The binder covered a largely hydrophobic surface on a cupin 2 conserved barrel domain-containing protein from leotiomyceta, where a helix rich in phenylalanine lies beside several loops. The binder was a 68-residue minibinder that met this surface with two helices. All structures and binding effects described here were computed, not measured.

Target sequence: MFSFFCGTTPPRTTNASNNPVMFENGRSSVEFHALGSEYAMRHTIPPMTPEHGPSIAQPPFHWHVRQGEDFRIVSGEGLFWKLVGAEPWMTLSAGPGKQATASVPPRTYHKFENASKTQPLVVDVQLDLEDYEGEQRFFRNFFGYLDDCRKSEMEPNPFQLFVFLHAADTPVALRTAE

Starting binder: NEEDEQRLAYMREMLRMLMRWFKKQRGLSGEELSVSELTPAERAYLMEFYQTYFGMSEEEVEAFLAAN

Predicted complex (target, then binder):
Amino acid sequence: MFSFFCGTTPPRTTNASNNPVMFENGRSSVEFHALGSEYAMRHTIPPMTPEHGPSIAQPPFHWHVRQGEDFRIVSGEGLFWKLVGAEPWMTLSAGPGKQATASVPPRTYHKFENASKTQPLVVDVQLDLEDYEGEQRFFRNFFGYLDDCRKSEMEPNPFQLFVFLHAADTPVALRTAE
Amino acid sequence: NEEDEQRLAYMREMLRMLMRWFKKQRGLSGEELSVSELTPAERAYLMEFYQTYFGMSEEEVEAFLAAN
């Protein structure tokens, strides 16, 4: 087997017991809510600034094969995309008269970003959980890896990222030949 | 159909990401690396990637890479 990951691994930080789990020197975090909560977790995503650039907490385009995903903005403003290559689908924000929630069905590509240059985006996320502990392990490992890469000034290895995604059943969309 | 178009668009976005990563691992800057410029080892990584995560046959991956 060739060196599957084409690159070096950064020193790793242990995040196994913290809640919230803090990343980017405390600027971003994931807080896991109690099992049975309306939303499984709360993400805090810092604004992009000239000093720090885009947060590791902003996901790329992805989909969930069996899971729908629900979002509720707790504070700040989020820009959401549905479908690769499309215009932004909508802006969500907390506040009177604003749309604060959205849902993405399974097998629908999406991503979101903090739309503000000055304030954090705090968003509750619900997934159709079959394995609550496994989902927590995924988020701890995935963001922990990204943060460790950032600390070491290393680009994340995309092959490693897909190992995490595949293990969590949050895969790249696979079309079976049917 | 829309699902097939979206899958293909996503596959292309992933290819761009992987090609940028290969370029960076070589220490290069400037223009994007083309698929024809990949080493045999790098190409093998792409073949395994698309076969594993997209469920594609070797022939399907070859056709995709040739078209992109």

Each trial altered the parent, meaning the best design so far, and was judged against it.

## Trial 1: positions 1, 6 and 21

Glutamine went in place of the binder's Asn1, valine in place of Gln6 and histidine in place of Trp21. Asn1 had no lasting contact, but in the first helix Gln6 lay against target Leu83, Val84 and Tyr109, and Trp21 against Cys6 and the stretch from Pro156 to Phe159.

These changes were predicted to make the binder bind far worse, and no reliable placement emerged. Shrinking two well-connected residues probably hurt, though the blame cannot be divided.

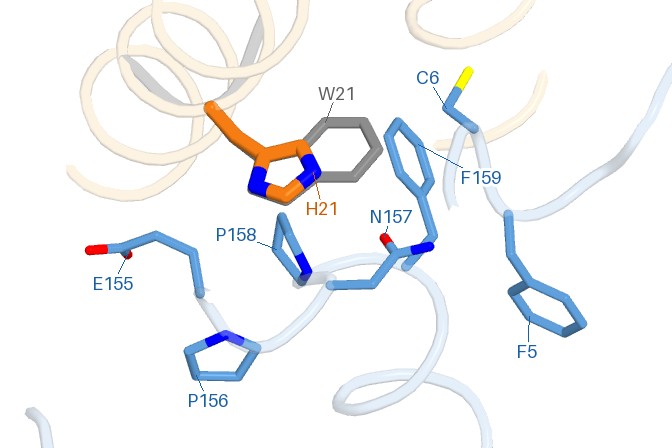
Histidine (new, orange) in place of Trp21 (old, gray) near target Cys6, Pro158 and Phe159 (blue), with the variant laid onto the parent's pose. Each close-up shows one of several predicted models, with close polar atoms joined by dashes; the text follows the consensus of the predictions, so the two can differ.

## Trial 2: positions 6, 10 and 18

Leucine replaced Gln6, methionine replaced Tyr10 and asparagine replaced Leu18. Gln6 and Tyr10 had hydrogen-bonded to the target backbone at Val84 and Phe61 respectively, while Leu18 touched Pro158 and Phe159.

The set rendered the binder far less sticky in the prediction, leaving its position uncertain. Losing two polar side chains while putting an amide in a greasy spot may explain this.

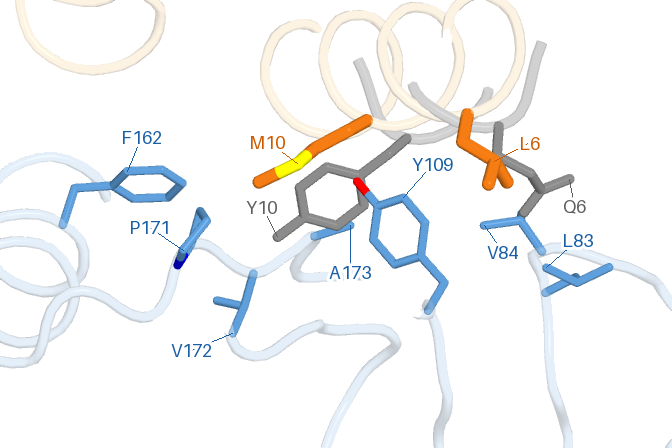
Methionine in place of Tyr10 and leucine in place of Gln6, near target Leu83, Val84, Tyr109 and Val172.

## Trial 3: position 4

Asparagine went in place of Asp4, a first-helix residue with no steady hold on the target.

The change was predicted to be binding-neutral, so the parent stayed. Asn4 made no lasting contact either, suggesting that this charge mattered little, although the binder's Phe22 lost touch with target Phe159.

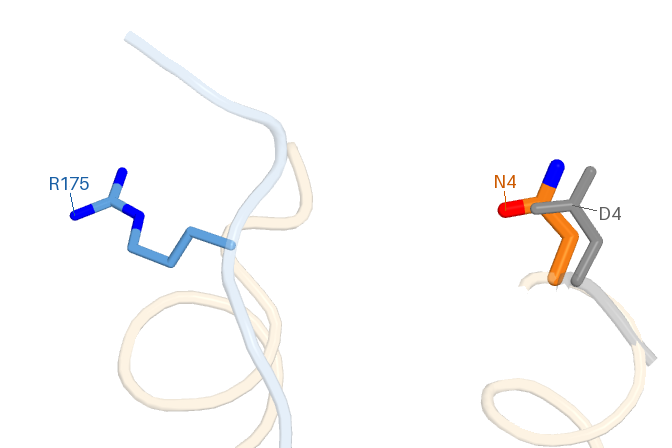
Asparagine in place of Asp4, with target Arg175.

## Trial 4: positions 13, 45 and 49

Lysine replaced both Glu13 and Tyr45, and tryptophan replaced Phe49. Glu13 had grazed target Phe61 and Val84. In the second helix, Tyr45 had touched Phe2 and Phe159, and Phe49 had touched Phe159 and Phe162.

Together they were a predicted loss for binding, with no dependable model of the complex. Positive charges beside hydrophobic residues, or crowding by the larger ring, could have been responsible.

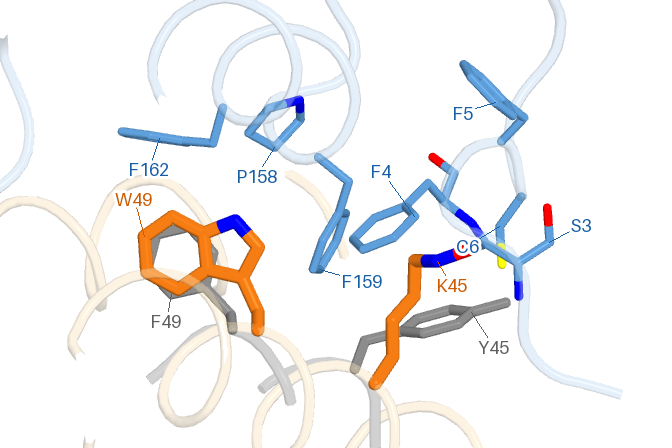
Lysine in place of Tyr45 and tryptophan in place of Phe49, near target Phe159 and Phe162.

## Trial 5: position 45

Glutamine went in place of Tyr45, whose ring rested on target Phe2 and Phe159.

The computed verdict was a probable improvement, and this variant became the parent. Gln45 kept only the Phe159 contact. The contacts do not explain the gain, though a slimmer, flexible, uncharged side chain may have fitted more easily.

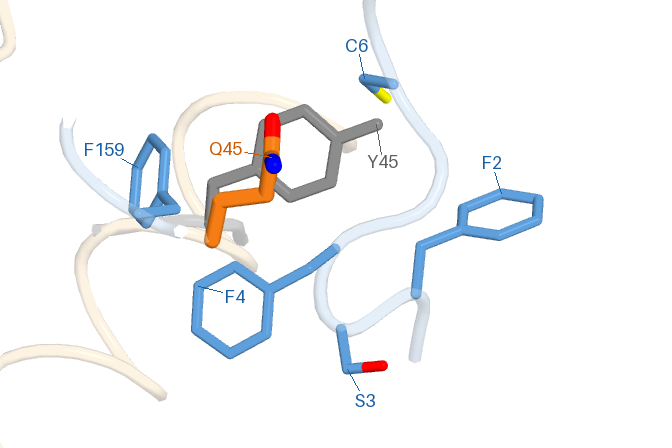
Glutamine in place of Tyr45, near target Phe2 and Phe159.

## Trial 6: position 18

Phenylalanine went in place of Leu18, which sat against target Pro158 and Phe159.

The binder was predicted to bind no differently, and the change was set aside. Phe18 kept both partners and reached Phe162. There was apparently room for a ring, but an added contact need not add affinity.

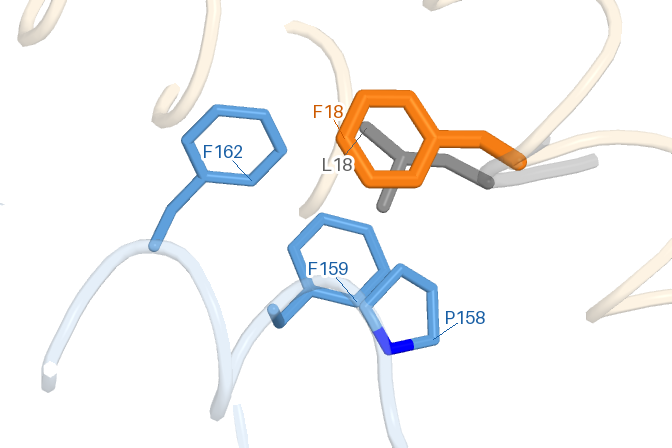
Phenylalanine in place of Leu18, near target Pro158, Phe159 and Phe162.

## Trial 7: position 45 again

Methionine went in place of Gln45, which touched target Phe159.

This left the modelled binder about as sticky as before, and the parent stood. Met45 touched Phe4 as well as Phe159, and binder Glu48 and Phe49 reached Phe2. The position seemed to accept a flexible, uncharged chain whether polar or not.

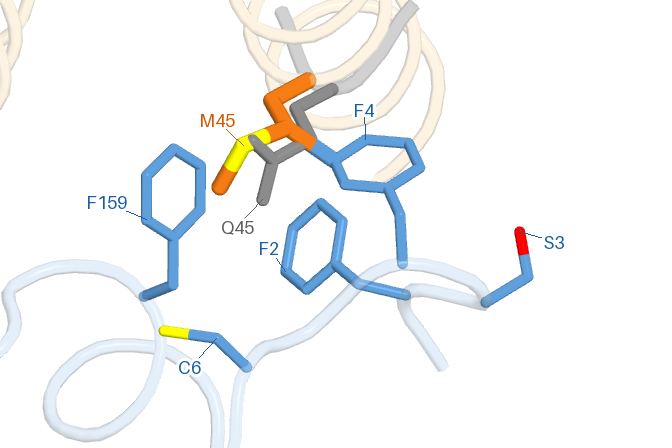
Methionine in place of Gln45, near target Phe4 and Phe159.

## Trial 8: positions 3, 10 and 22

Lysine replaced Glu3, alanine replaced Tyr10 and leucine replaced Phe22. Glu3 had formed a salt bridge with target Arg107, Tyr10 had nestled among Phe61, Val84, Tyr109 and Val172, and Phe22 had touched Phe159.

The combination was predicted to hinder binding. The binder shifted, Lys3 only brushed Arg107, Ala10 kept just Tyr109, and Leu22 met Phe5 instead. Charge repulsion and the gap left by the tyrosine are both plausible causes.

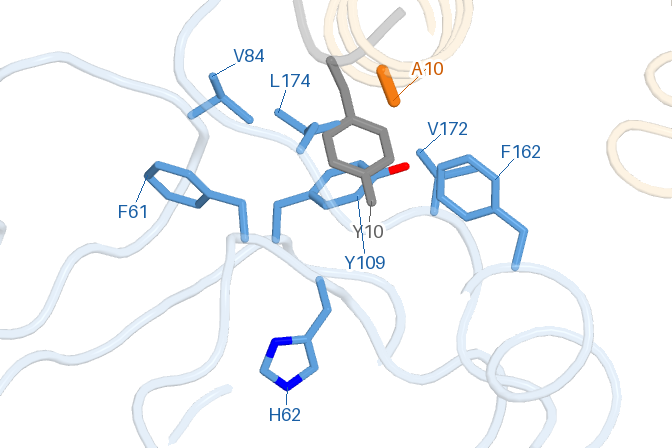
Alanine in place of Tyr10, near target Phe61, Val84, Tyr109 and Val172.

## Trial 9: positions 13, 45 and 48

Methionine replaced both Glu13 and Gln45, and asparagine replaced Glu48. Neither glutamate had a steady partner in the parent, while Gln45 touched target Phe159.

The trio was a predicted gain for binding, and all three were carried forward. Met13 reached Phe61, Met45 stayed on Phe159, and Asn48 remained free. Since Met45 alone had been neutral, the new hydrophobic contact or the removal of two negative charges may have helped.

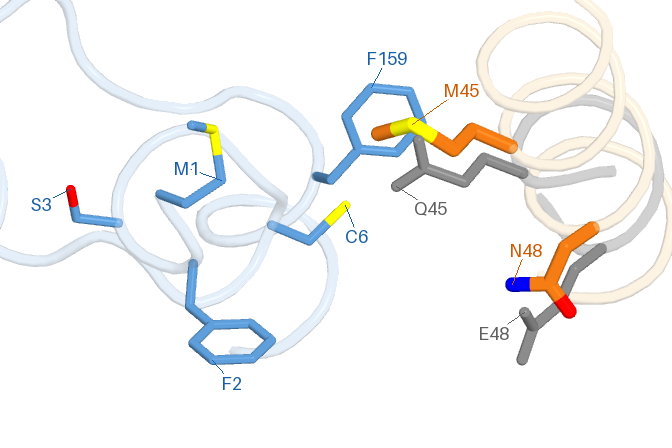
Methionine in place of Gln45 and asparagine in place of Glu48, near target Phe2 and Phe159.

## Trial 10: positions 13, 18 and 54

Tyrosine replaced Met13, phenylalanine replaced Leu18 and methionine replaced Phe54. The old residues had touched target Phe61, the Pro158 and Phe159 pair, and Ala173, respectively.

The prediction was again a probable improvement, and this design became the parent. Tyr13 lay against Pro60 and Phe61 and hydrogen-bonded to the Phe61 backbone. Phe18 added Phe162, and Met54 added Val172. Fuller coverage of the hydrophobic surface probably helped, but no single change can take the credit.

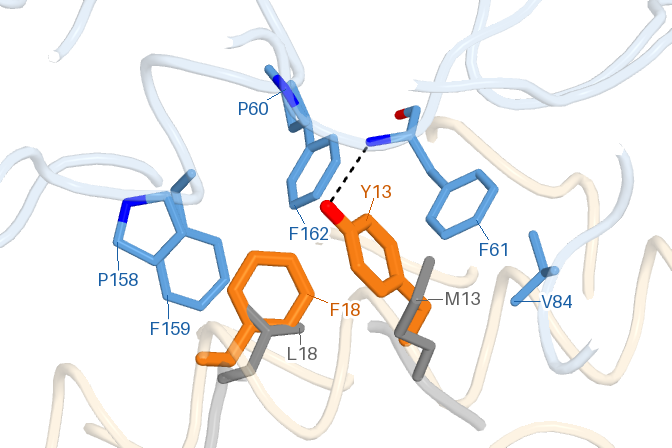
Tyrosine in place of Met13 and phenylalanine in place of Leu18, near target Pro60, Phe61, Phe159 and Phe162.

## Trial 11: positions 3, 7 and 53

Histidine replaced Glu3, methionine replaced Arg7 and valine replaced Tyr53. Glu3 had paired with target Arg107, Arg7 had skimmed Ala173, and Tyr53 had leaned on Val163 and His166.

These changes were expected to make the binder bind far worse. It moved, bringing His3 and Met7 against Trp63. His3 offered Arg107 only a hydrogen bond, and Val53 kept His166 but lost Val163. The new contacts apparently could not replace a charge pair and a large ring.

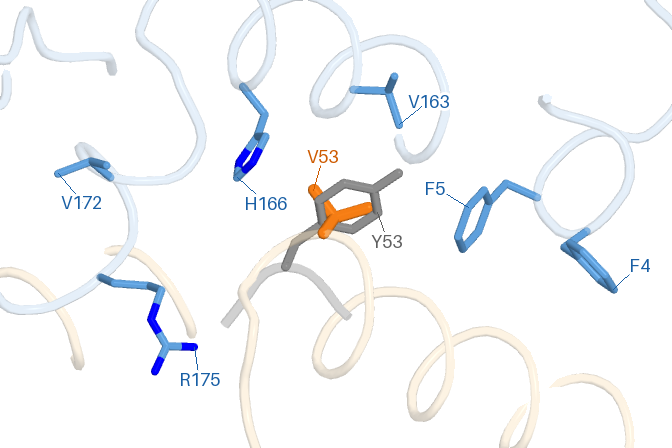
Valine in place of Tyr53, near target Val163 and His166.

## Trial 12: position 6

Valine went in place of Gln6, which touched target Leu83, Val84 and Tyr109 and hydrogen-bonded to the Val84 backbone.

This one change rendered the modelled binder far less sticky. The binder slid, leaving Val6 in faint contact with Val65 and Arg107, and Tyr10 lost its bond to Phe61. Glutamine's reach and amide probably held the helix in register. Neither valine nor the leucine of trial 2 has such a polar tip.

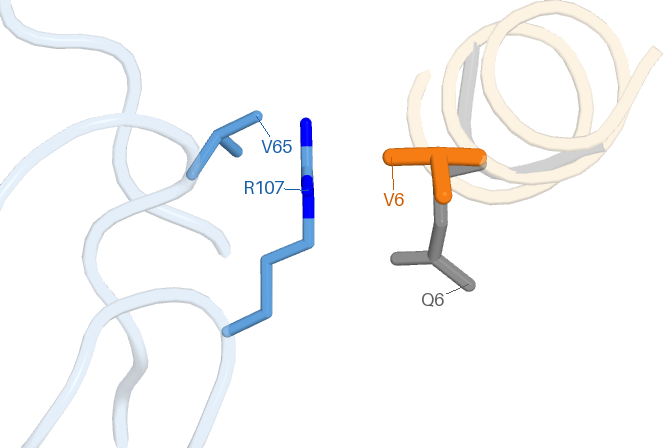
Valine in place of Gln6 near target Val65 and Arg107, with the parent laid onto the new pose.

## Trial 13: position 46

Lysine went in place of Leu46, a second-helix residue touching target Phe159.

The change was predicted to hinder binding. Lys46 still touched Phe159, so the contacts alone give no explanation, but a charge may be costly beside this hydrophobic ring.

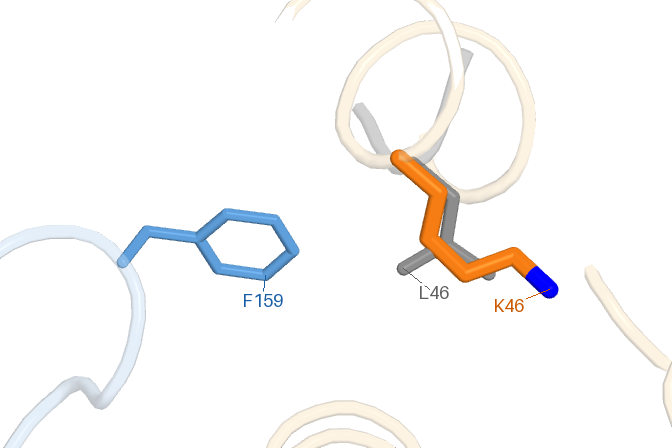
Lysine in place of Leu46, beside target Phe159.

## Trial 14: position 18 again

Serine went in place of Phe18, which spanned target Pro158, Phe159 and Phe162.

Serine was a large predicted loss for binding. It reached only Phe159, and binder Tyr13 lost Pro60. Leucine and phenylalanine had performed alike here, so the need was probably for hydrophobic bulk, which the asparagine of trial 2 also lacked.

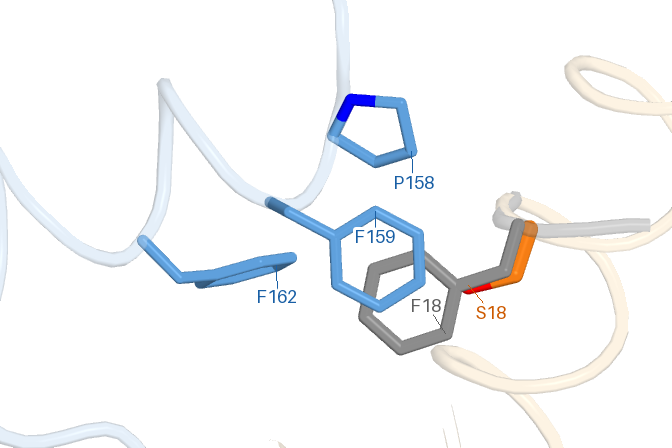
Serine in place of Phe18, near target Pro158, Phe159 and Phe162.

## Trial 15: position 24

Methionine went in place of Lys24, which formed a salt bridge with target Glu155.

The computed result was a probable wash, and lysine was kept. Met24 still rested against Glu155 without the charge pairing. A salt bridge at the rim, where water competes, may contribute little.

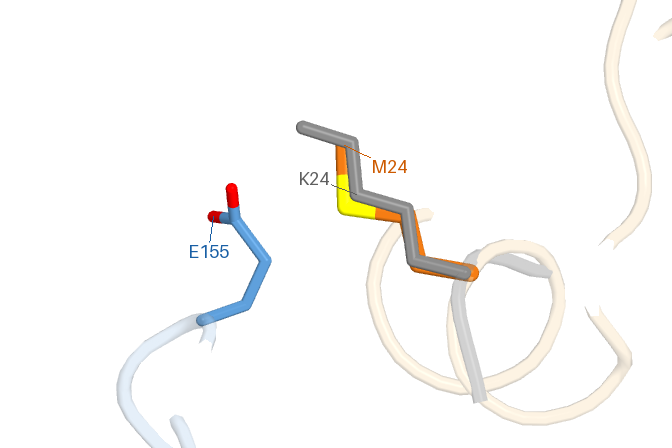
Methionine in place of Lys24, beside target Glu155.

## Trial 16: position 13

Arginine went in place of Tyr13, which covered target Pro60 and Phe61 and bonded to the latter's backbone.

The binder was predicted to bind far worse. Arg13 found no stable partner, the binder shifted, and its Glu3 parted from target Arg107. This spot probably prefers an uncharged, largely hydrophobic residue, in keeping with the glutamate, lysine and methionine seen here earlier.

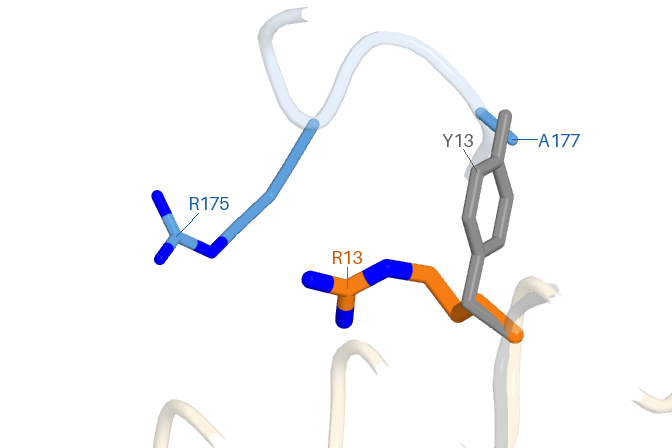
Arginine in place of Tyr13 near target Arg175 and Ala177, with the parent laid onto the new pose.

## Trial 17: positions 3, 10 and 46

Aspartate replaced Glu3, phenylalanine replaced Tyr10 and isoleucine replaced Leu46. The old residues had supplied the salt bridge to target Arg107, a hydrogen bond to the Phe61 backbone and a contact with Phe159, respectively.

These conservative changes left the binder less sticky in the prediction. The shorter Asp3 no longer reached Arg107. Phe10 kept the hydrophobic contacts but lost the hydrogen bond, and Ile46 still touched Phe159. Either lost polar interaction could have mattered.

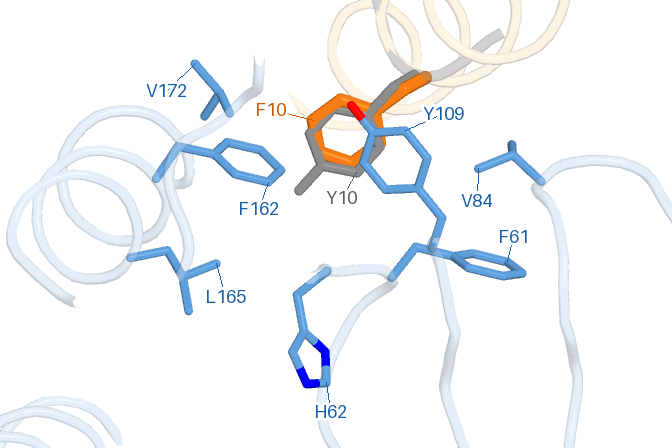
Phenylalanine in place of Tyr10, near target Phe61, Tyr109, Phe162 and Val172.

## What the target wants

The best design came from trial 10 and carried Tyr13, Phe18, Met45, Asn48 and Met54. It was predicted to bind far better than the starting binder, with a confidently modelled interface.

Final binder: NEEDEQRLAYMRYMLRMFMRWFKKQRGLSGEELSVSELTPAERAMLMNFYQTYMGMSEEEVEAFLAAN

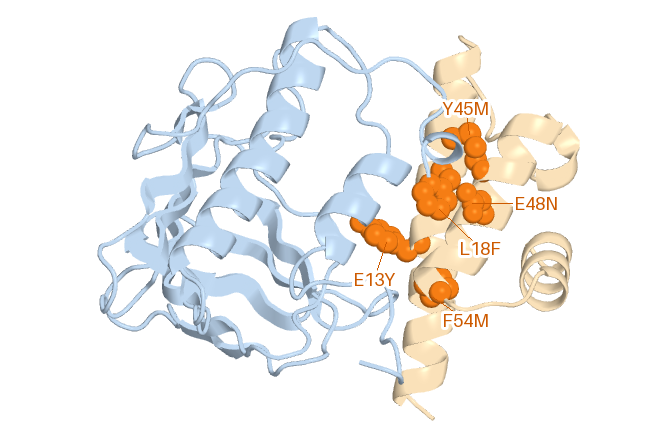
The final complex, with the target pale blue, the binder pale orange and side chains that differ from the start as orange spheres.

The predictions favor a hydrophobic cover over target Pro158, Phe159 and Phe162, with leucine or phenylalanine at binder position 18, leucine over lysine at 46, and glutamine or methionine over tyrosine at 45. Binder Trp21, Phe22, Phe49 and Tyr53 also line the target helix, though none was tested alone.

Against the target's loops, the predictions favor side chains that both pack and hydrogen-bond to the backbone: Gln6 at target Val84, and Tyr10 and Tyr13 at Phe61. The case for Tyr10, like that for Glu3 pairing with target Arg107, rests on combined changes. Binder positions 4 and 24 appear more forgiving.

The changes to avoid, by these predictions, are shortening Gln6 to valine, putting a small polar residue at 18, and placing positive charge at 13 or 46 beside the target's aromatic rings.